# Design review: a 73-residue minibinder against holo-[acyl-carrier-protein] synthase

The target is holo-[acyl-carrier-protein] synthase from the Parcubacteria group; the sequence used may be a single domain of it.

Target sequence: MNSVRKNIGFDLVEIARFKKLGKNAPFFKKVFTERERLYCFLYKNPFPHLAGIFAAKEAAAKALGVNKFPFAAIEVRHAPSGKPELWLGGKRIKRVAVSISHTDTAAGAVVIVNGR

Starting binder, the first parent: SIEKTIETKTTALQEAAFIHGIDIPRDLAKKIVKEVVENGNYEAAEEAIRKIVEKAGKSPRLIYFLMMIVSSN

Here is the predicted structure of the unmutated complex.
Amino acid sequence: MNSVRKNIGFDLVEIARFKKLGKNAPFFKKVFTERERLYCFLYKNPFPHLAGIFAAKEAAAKALGVNKFPFAAIEVRHAPSGKPELWLGGKRIKRVAVSISHTDTAAGAVVIVNGR
Amino acid sequence: SIEKTIETKTTALQEAAFIHGIDIPRDLAKKIVKEVVENGNYEAAEEAIRKIVEKAGKSPRLIYFLMMIVSSN
Repeated sequence: MNSVRKNIGFDLVEIARFKKLGKNAPFFKKVFTERERLYCFLYKNPFPHLAGIFAAKEAAAKALGVNKFPFAAIEVRHAPSGKPELWLGGKRIKRVAVSISHTDTAAGAVVIVNGR
Repeated sequence: SIEKTIETKTTALQEAAFIHGIDIPRDLAKKIVKEVVENGNYEAAEEAIRKIVEKAGKSPRLIYFLMMIVSSN
């Protein structure tokens, strides 16, 4: 039996680019679920949170080793504690840990996929 | 309508590229979208996107992301 392997994905994005697109950009409807958009737009400034979720989706793709997957099919949700979670096809991905953070200018996310 | 689909996808392609630091001129973006929507020519669209991404020095992963934007409903 091989030792436990951890696949790690990380991504950084510039918040200003999301701000420049504006709240109604068609791009957001293609990459974010309705739940994700509703969560972000509860904030006075939604753009750090949109960027953070986007970074988490990119980090997830890297950690899972896939080049092609529909961004809207992977959903970032938040546990009651505020902890981010990844969901696919309506099911939580339990072997995944995700963390999201941002500054005034950048949002980043790390995703770790545990073997078991 | 087909015209509205082309316009919406053209805008989304430009926005997706912009997030990754690439400014695609609208005429070029629209030409790429038309190859998919009007002609079903995914290979031509992918080749054009590949050239844009490679010229920009960006990761090959971006090619697949931009193709997803153009190909999805």

Nothing here was tested at the bench: the structures and the effects on binding are all model predictions.

## 1. F65Y

The way I see it, F65Y was a predicted loss for binding, and a large one. The parent stayed as it was. Binder Phe65, on helix 4, had sat among target Phe27, Val31, Phe54 and Phe71, an almost entirely greasy setting. With Tyr65 the model no longer placed the interface reliably, so there were no new contacts to read. A likely reason is that tyrosine brings a polar hydroxyl into surroundings that offer it little.

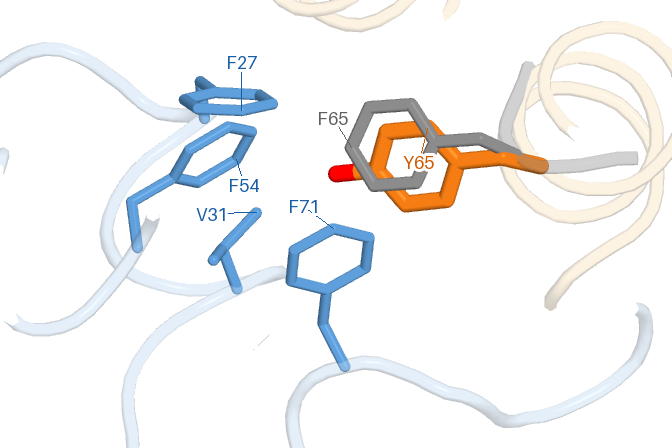
Close-up of F65Y, with the old side chain in gray, the new one in orange and target residues Phe27, Val31, Phe54 and Phe71 in blue. Here and below, any dashes link polar atoms that lie close in one sampled model; some don't hold up in repeat predictions, and the text doesn't count them.

## 2. H20L + Y64T

H20L + Y64T made predicted binding weaker, by a plain margin, and the parent was kept. On helix 1, binder His20 had rested on target Phe54 and hydrogen-bonded to Glu58; Leu20 kept only a slight touch on Phe54. On helix 4, Tyr64 had covered target Asn67 and Lys68, while Thr64 reached only Asn67. Binder Phe65, Ile69 and Ser72 also each lost a contact, though Met68 gained one with Lys68. Leucine cannot answer the charge on Glu58, which may have contributed, but the two mutations were not separated.

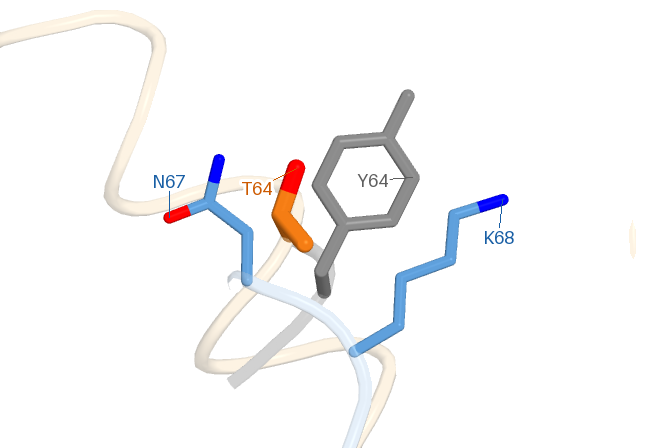
Close-up of Y64T, with target residues Asn67 and Lys68.

## 3. T8W + E15L

Candidate T8W + E15L, predicted effect: strongly unfavorable for binding. The parent did not change. Both positions are on helix 1. Binder Thr8 had been at the margin, just grazing target Pro26. Glu15 was far more engaged, lying against target Leu21, Ala25 and Phe27 and using its side chain to hydrogen-bond to the backbone of Phe27. The model gave no dependable placement for either new residue. Leucine cannot make that hydrogen bond, a plausible part of the loss, although the tryptophan may share the blame.

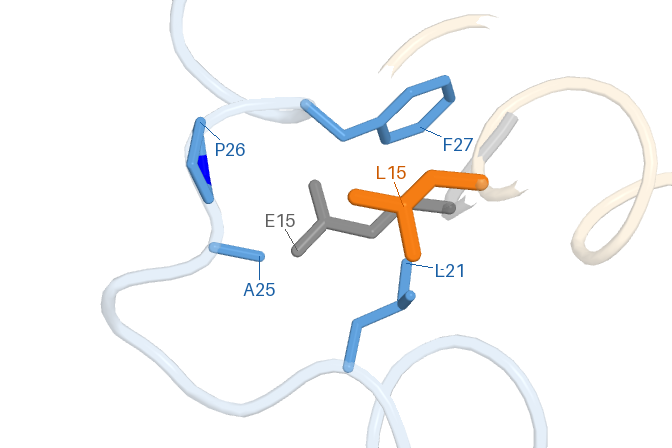
Close-up of E15L, with target residues Leu21, Ala25, Pro26 and Phe27.

## 4. M68E

Here's what M68E did to this binder: it left predicted affinity about unchanged, so the parent was retained. Binder Met68, on helix 4, had lain against target Phe71. Glu68 gave that up and came only marginally near target Pro70. Exchanging a greasy side chain for a charged one would often be costly at an interface. The flat result suggests that the contact with Phe71 contributed little in this parent.

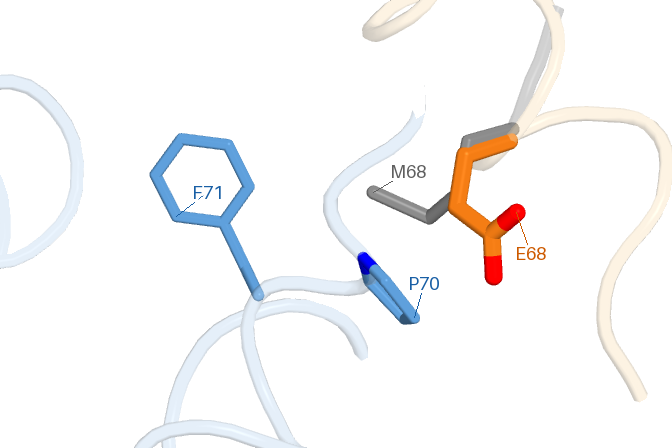
Close-up of M68E, with target residues Pro70 and Phe71.

## 5. E15D + I69T + S72K

Here is the call for E15D + I69T + S72K: predicted binding was down, plainly, and the parent stood. On helix 1, Asp15 still met target Leu21 and Phe27 but lost Ala25 and the hydrogen bond to the backbone of Phe27. On helix 4, Thr69 lost the contacts Ile69 had made with target Phe27 and Lys30. In the loop after it, residue 72 lost its backbone hydrogen bond to Lys30. A new salt bridge from binder Asp23 to target Arg17 did not make up the difference. Aspartate's shorter reach may explain the change at position 15, but no single mutation can be held responsible.

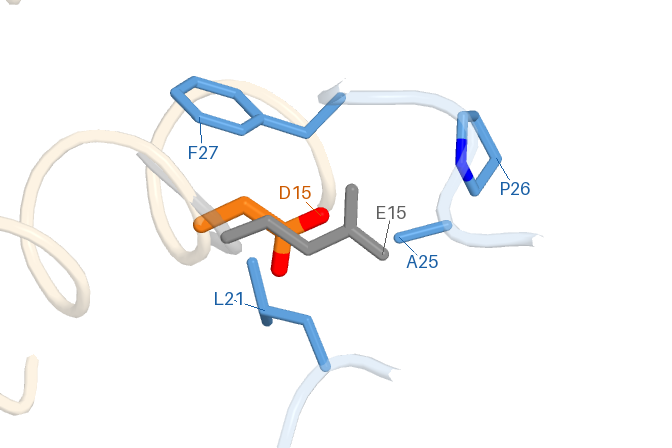
Close-up of E15D, with target residues Leu21, Ala25, Pro26 and Phe27.

## 6. F18M

The way I see it, F18M was a loss for predicted binding, plain rather than large. The parent remained in place. Binder Phe18, on helix 1, had covered target Arg17, Lys20 and Leu21, with a backbone hydrogen bond to Arg17. Met18 kept only Leu21. The backbone of neighboring Ile19 picked up a hydrogen bond to Arg17, so that interaction moved rather than vanished. Methionine is greasy too, but it lacks the aromatic ring, whose face can sit well against positively charged side chains; that is the probable difference.

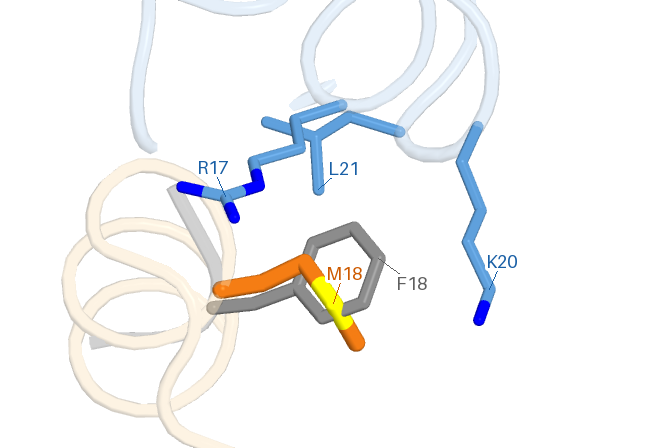
Close-up of F18M, with target residues Arg17, Lys20 and Leu21.

## 7. I19W + F65S

I19W + F65S made predicted binding much weaker, and the parent was not replaced. Binder Ile19, on helix 1, had touched target Arg17, Phe18, Leu21, Phe27 and Phe54. Phe65, across on helix 4, shared Phe27 and Phe54 with it and also reached Val31 and Phe71. Neither replacement was placed with confidence. One mutation adds bulk and the other leaves a small polar side chain in a greasy setting. Either could plausibly disturb the fit, and this candidate cannot tell them apart.

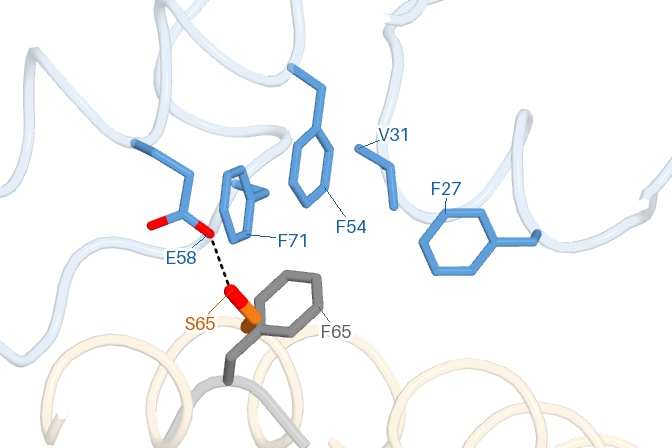
Close-up of F65S, with target residues Phe27, Val31, Phe54, Glu58 and Phe71.

## 8. I19L

Candidate I19L, predicted effect: strongly unfavorable for binding. The parent was unchanged. This mutation tested binder position 19 alone, where Ile19 met target Arg17, Phe18, Leu21, Phe27 and Phe54. The model could not settle Leu19 in a reliable position. Leucine matches isoleucine in size and greasiness, so neither property accounts for the drop. The different branching of the side chain is a possible cause, but there are no contacts to confirm it.

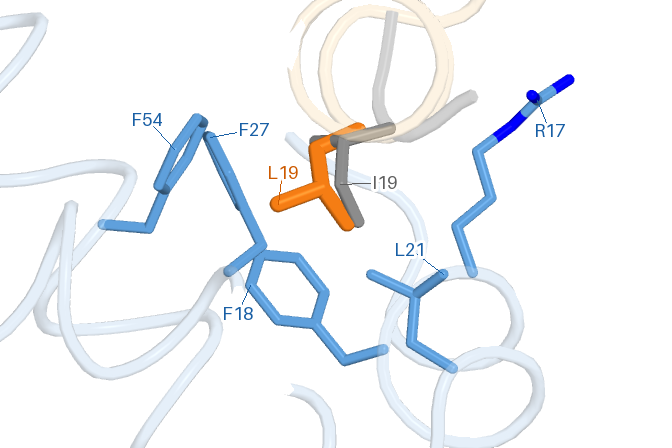
Close-up of I19L, with target residues Arg17, Phe18, Leu21, Phe27 and Phe54.

## 9. H20K + R61K

Here's what H20K + R61K did to this binder: it raised predicted affinity by a large margin, and the candidate became the new parent. On helix 1, Lys20 kept the contact with target Phe54 and replaced the hydrogen bond to Glu58 with a salt bridge. On helix 4, Arg61 had hydrogen-bonded to Asn67 and the backbone of Val66 while lying on Lys62; Lys61 only skimmed Lys62 and Asn67. Binder Thr8 and Ala12 both gained contact with Pro26. The opposite charges at position 20 are the likelier source of the gain, given how much position 61 gave up, but the pair was not split.

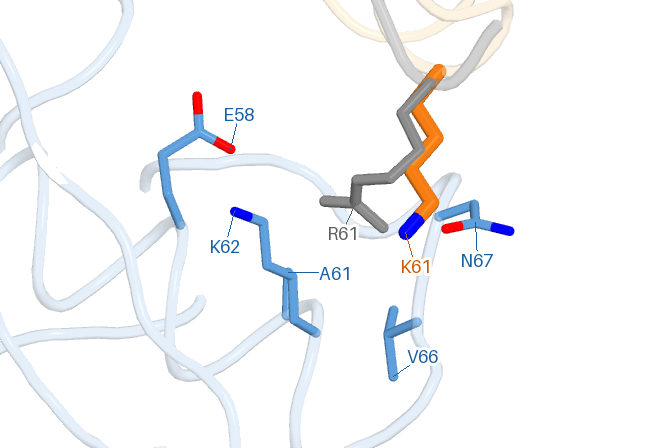
Close-up of R61K, with target residues Glu58, Ala61, Lys62, Val66 and Asn67.

## 10. F65L

Here is the call for F65L: predicted binding was up, plainly, and this candidate took over as parent. Leu65, on helix 4, kept target Phe71 but gave up the contacts Phe65 had made with Phe27, Val31 and Phe54. Nearby, binder Lys61 gained a hydrogen bond to Asn67 and Tyr64 gained contact with the same residue. On helix 1, Lys9 was no longer crowding the like-charged Lys30, while Ala12 lost its contact there. The direct contacts shrank, so they do not explain the gain. Leucine does at least stay nonpolar, as this setting seems to prefer.

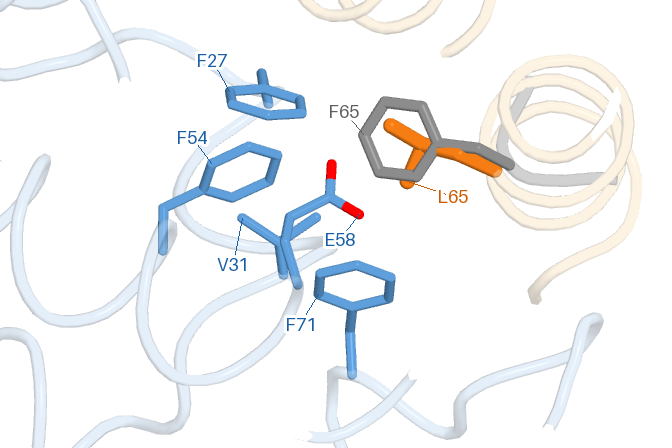
Close-up of F65L, with target residues Phe27, Val31, Phe54, Glu58 and Phe71.

## 11. K9N + K61R + Y64H

The way I see it, K9N + K61R + Y64H was a predicted gain for binding, a plain one, and it became the parent. On helix 1, Asn9 hydrogen-bonded to target Lys30, which Lys9 had only skirted. On helix 4, Arg61 exchanged a hydrogen bond to Asn67 for one to the backbone of Val66, plus contact with Lys62. His64 kept Asn67 and Lys68 and added a side-chain hydrogen bond to the backbone of Asn67. Removing a positive charge near Lys30 is a sensible partial reason, but credit stays shared among the three.

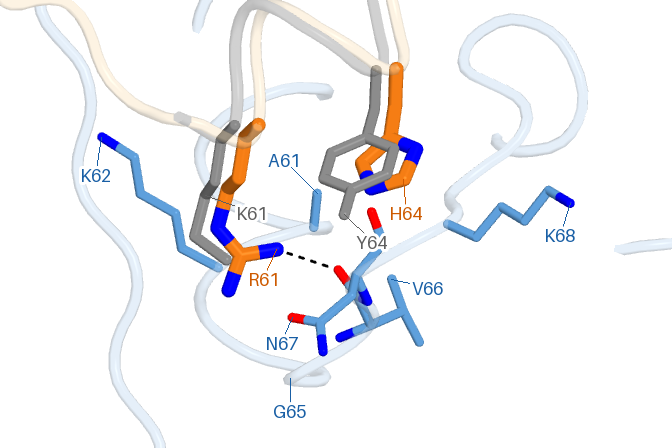
Close-up of K61R and Y64H, with target residues Ala61, Lys62, Gly65, Val66, Asn67 and Lys68.

## 12. E15Y

E15Y made predicted binding much weaker, so the parent held. Tyr15, on helix 1, still lay against target Leu21, Ala25 and Phe27, but the side-chain hydrogen bond to the backbone of Phe27 was gone. Binder Thr11 and Ala12 lost Pro26, and Ile19 lost Arg17. Lys20 gained a salt bridge with target Asp11, without rescuing the candidate. Since the direct contacts survived, the missing hydrogen bond and tyrosine's extra bulk are the likely problems.

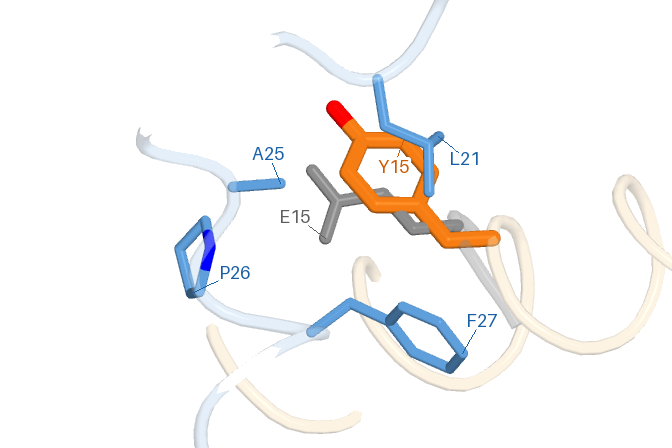
Close-up of E15Y, with target residues Leu21, Ala25, Pro26 and Phe27.

## 13. A12L + I19V + K20M

Candidate A12L + I19V + K20M, predicted effect: strongly unfavorable for binding. The parent carried on. All three mutations are on helix 1. Leu12 swapped target Lys30 for Phe27 and kept Pro26. Val19 lost Arg17 and Phe54. Met20 still met Phe54 but lost the salt bridge to Glu58. Binder Arg61 formed a salt bridge with Glu58 instead, and Asp23 formed one with Arg17, yet Asn9 lost its hydrogen bond to Lys30. Methionine carries no charge to pair with Glu58, one probable cost among several that cannot be separated.

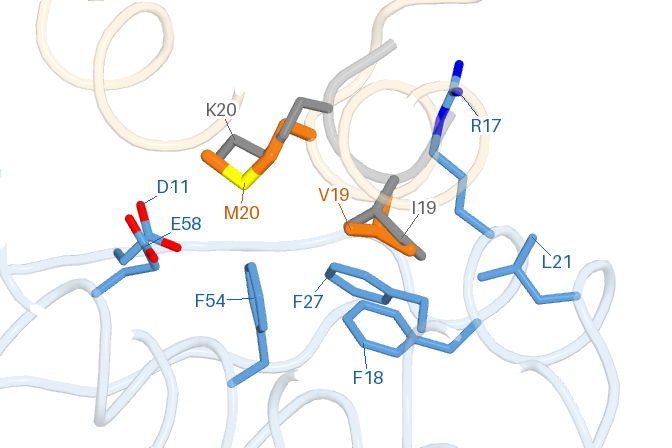
Close-up of I19V and K20M, with target residues Asp11, Arg17, Phe18, Leu21, Phe27, Phe54 and Glu58.

## 14. H64F

Here's what H64F did to this binder: it kept predicted affinity about the same, and the parent was not updated. Phe64, on helix 4, stayed against target Asn67 and Lys68 but lost the side-chain hydrogen bond to the backbone of Asn67. Binder Arg61 lost its hydrogen bond to the backbone of Val66 while gaining contact with Asn67, and Ser72 lost its backbone hydrogen bond to Lys30. Phenylalanine's greater greasy surface may have offset the lost polar contacts.

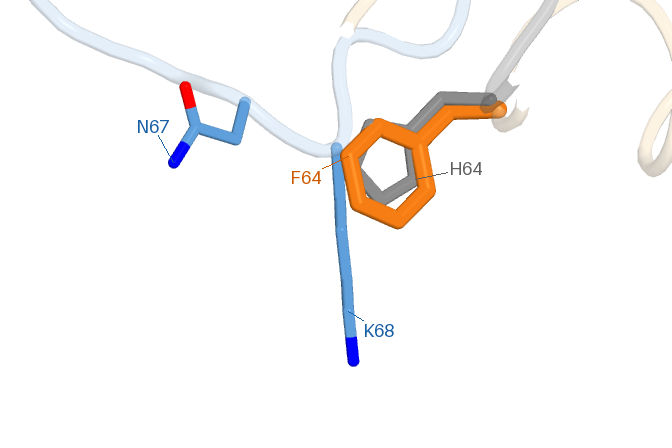
Close-up of H64F, with target residues Asn67 and Lys68.

## 15. L28Q

Here is the call for L28Q: predicted binding was flat, and the parent stayed. Binder residue 28 is on helix 2 and had no steady contact with the target either as leucine or as glutamine. Changing a greasy side chain to a polar one therefore altered nothing at the interface itself, which fits the result.

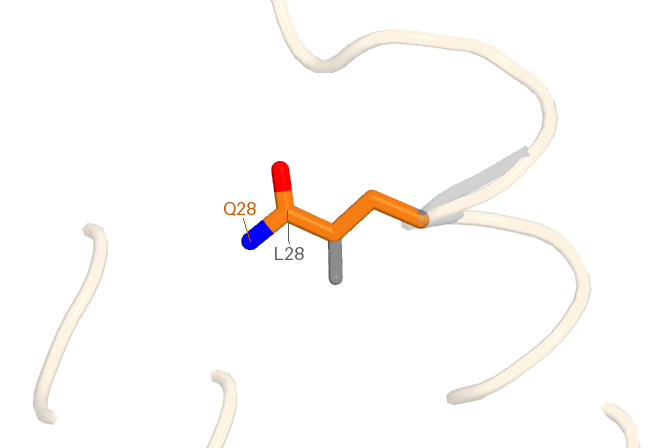
Close-up of L28Q, with no target residue close enough to be drawn.

## 16. N73M

The way I see it, N73M was a non-event for predicted binding, and the parent was kept. Asn73, in the loop at the binder's end, had made a backbone hydrogen bond to target Lys30; Met73 held no steady contact. Next to it, Ser72 exchanged its own backbone hydrogen bond to Lys30 for side-by-side contact. The end of the chain seems able to lose these interactions without a visible penalty.

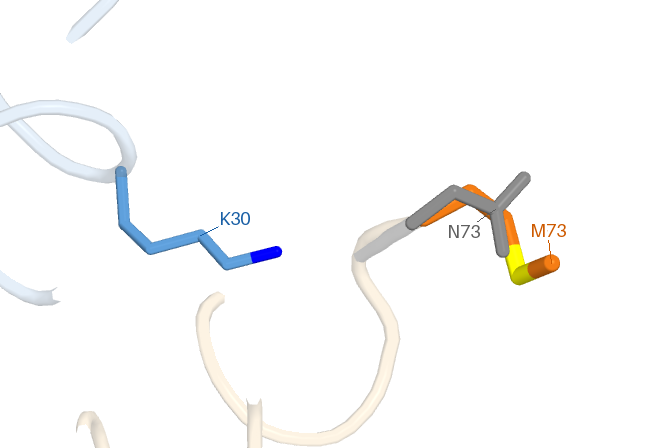
Close-up of N73M, with target residue Lys30.

## 17. N73G

N73G made predicted binding no different, and the parent was again retained. Gly73 lost the backbone hydrogen bond and just brushed target Lys30. Elsewhere, binder Arg61 gained contact with Asn67 and Lys20 lost its contact with Phe54. Glycine has no side chain to contribute, so the flat result suggests that the side chain at position 73 matters little.

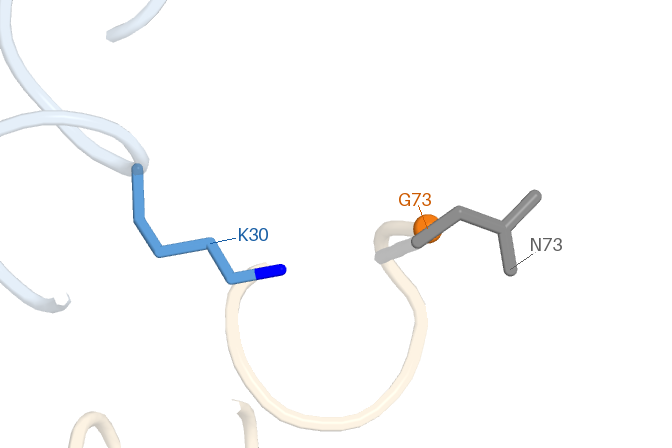
Close-up of N73G, with target residue Lys30.

## The overall best

The best design was the candidate from trial 11, predicted to bind far better than the starting binder. It differs from the start by K9N, H20K, Y64H and F65L; position 61 went to lysine and back to arginine.

Final binder: SIEKTIETNTTALQEAAFIKGIDIPRDLAKKIVKEVVENGNYEAAEEAIRKIVEKAGKSPRLIHLLMMIVSSN

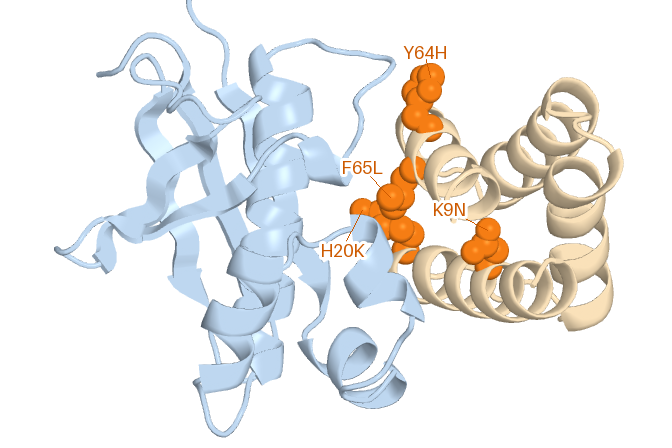
The whole final complex, with the target in pale blue, the binder in pale orange and the side chains that differ from the start as orange spheres.

## What this target wants from a binder

The predictions favor a helix 1 that keeps Glu15, Phe18 and Ile19. Glu15 suits the stretch from target Leu21 to Phe27, where it pairs greasy contact with a hydrogen bond to the backbone. Every replacement lost, though only tyrosine was tried alone. Position 18 favored an aromatic ring over methionine beside Arg17 and Lys20. Position 19 looks strict: even leucine alone was heavily penalized, and tryptophan and valine appeared only in losing combinations.

At position 20, a positive charge facing target Glu58 is favored, though lysine arrived together with another mutation. Near target Lys30, an uncharged polar residue such as Asn9 looks preferable to another lysine, with the same caution.

On helix 4, position 65 wants a nonpolar side chain: leucine beat phenylalanine, and tyrosine did badly. Position 64 accepted histidine or phenylalanine about equally over Asn67 and Lys68. Arginine at 61 belongs to the best design, but its own share is unproven.

Positions 28 and 73 appear tolerant, as did 68 in the starting design, so they are reasonable places to change for other reasons. The main things to avoid are polar groups at position 65, any reshaping of position 19, and loss of the hydrogen bond made by Glu15.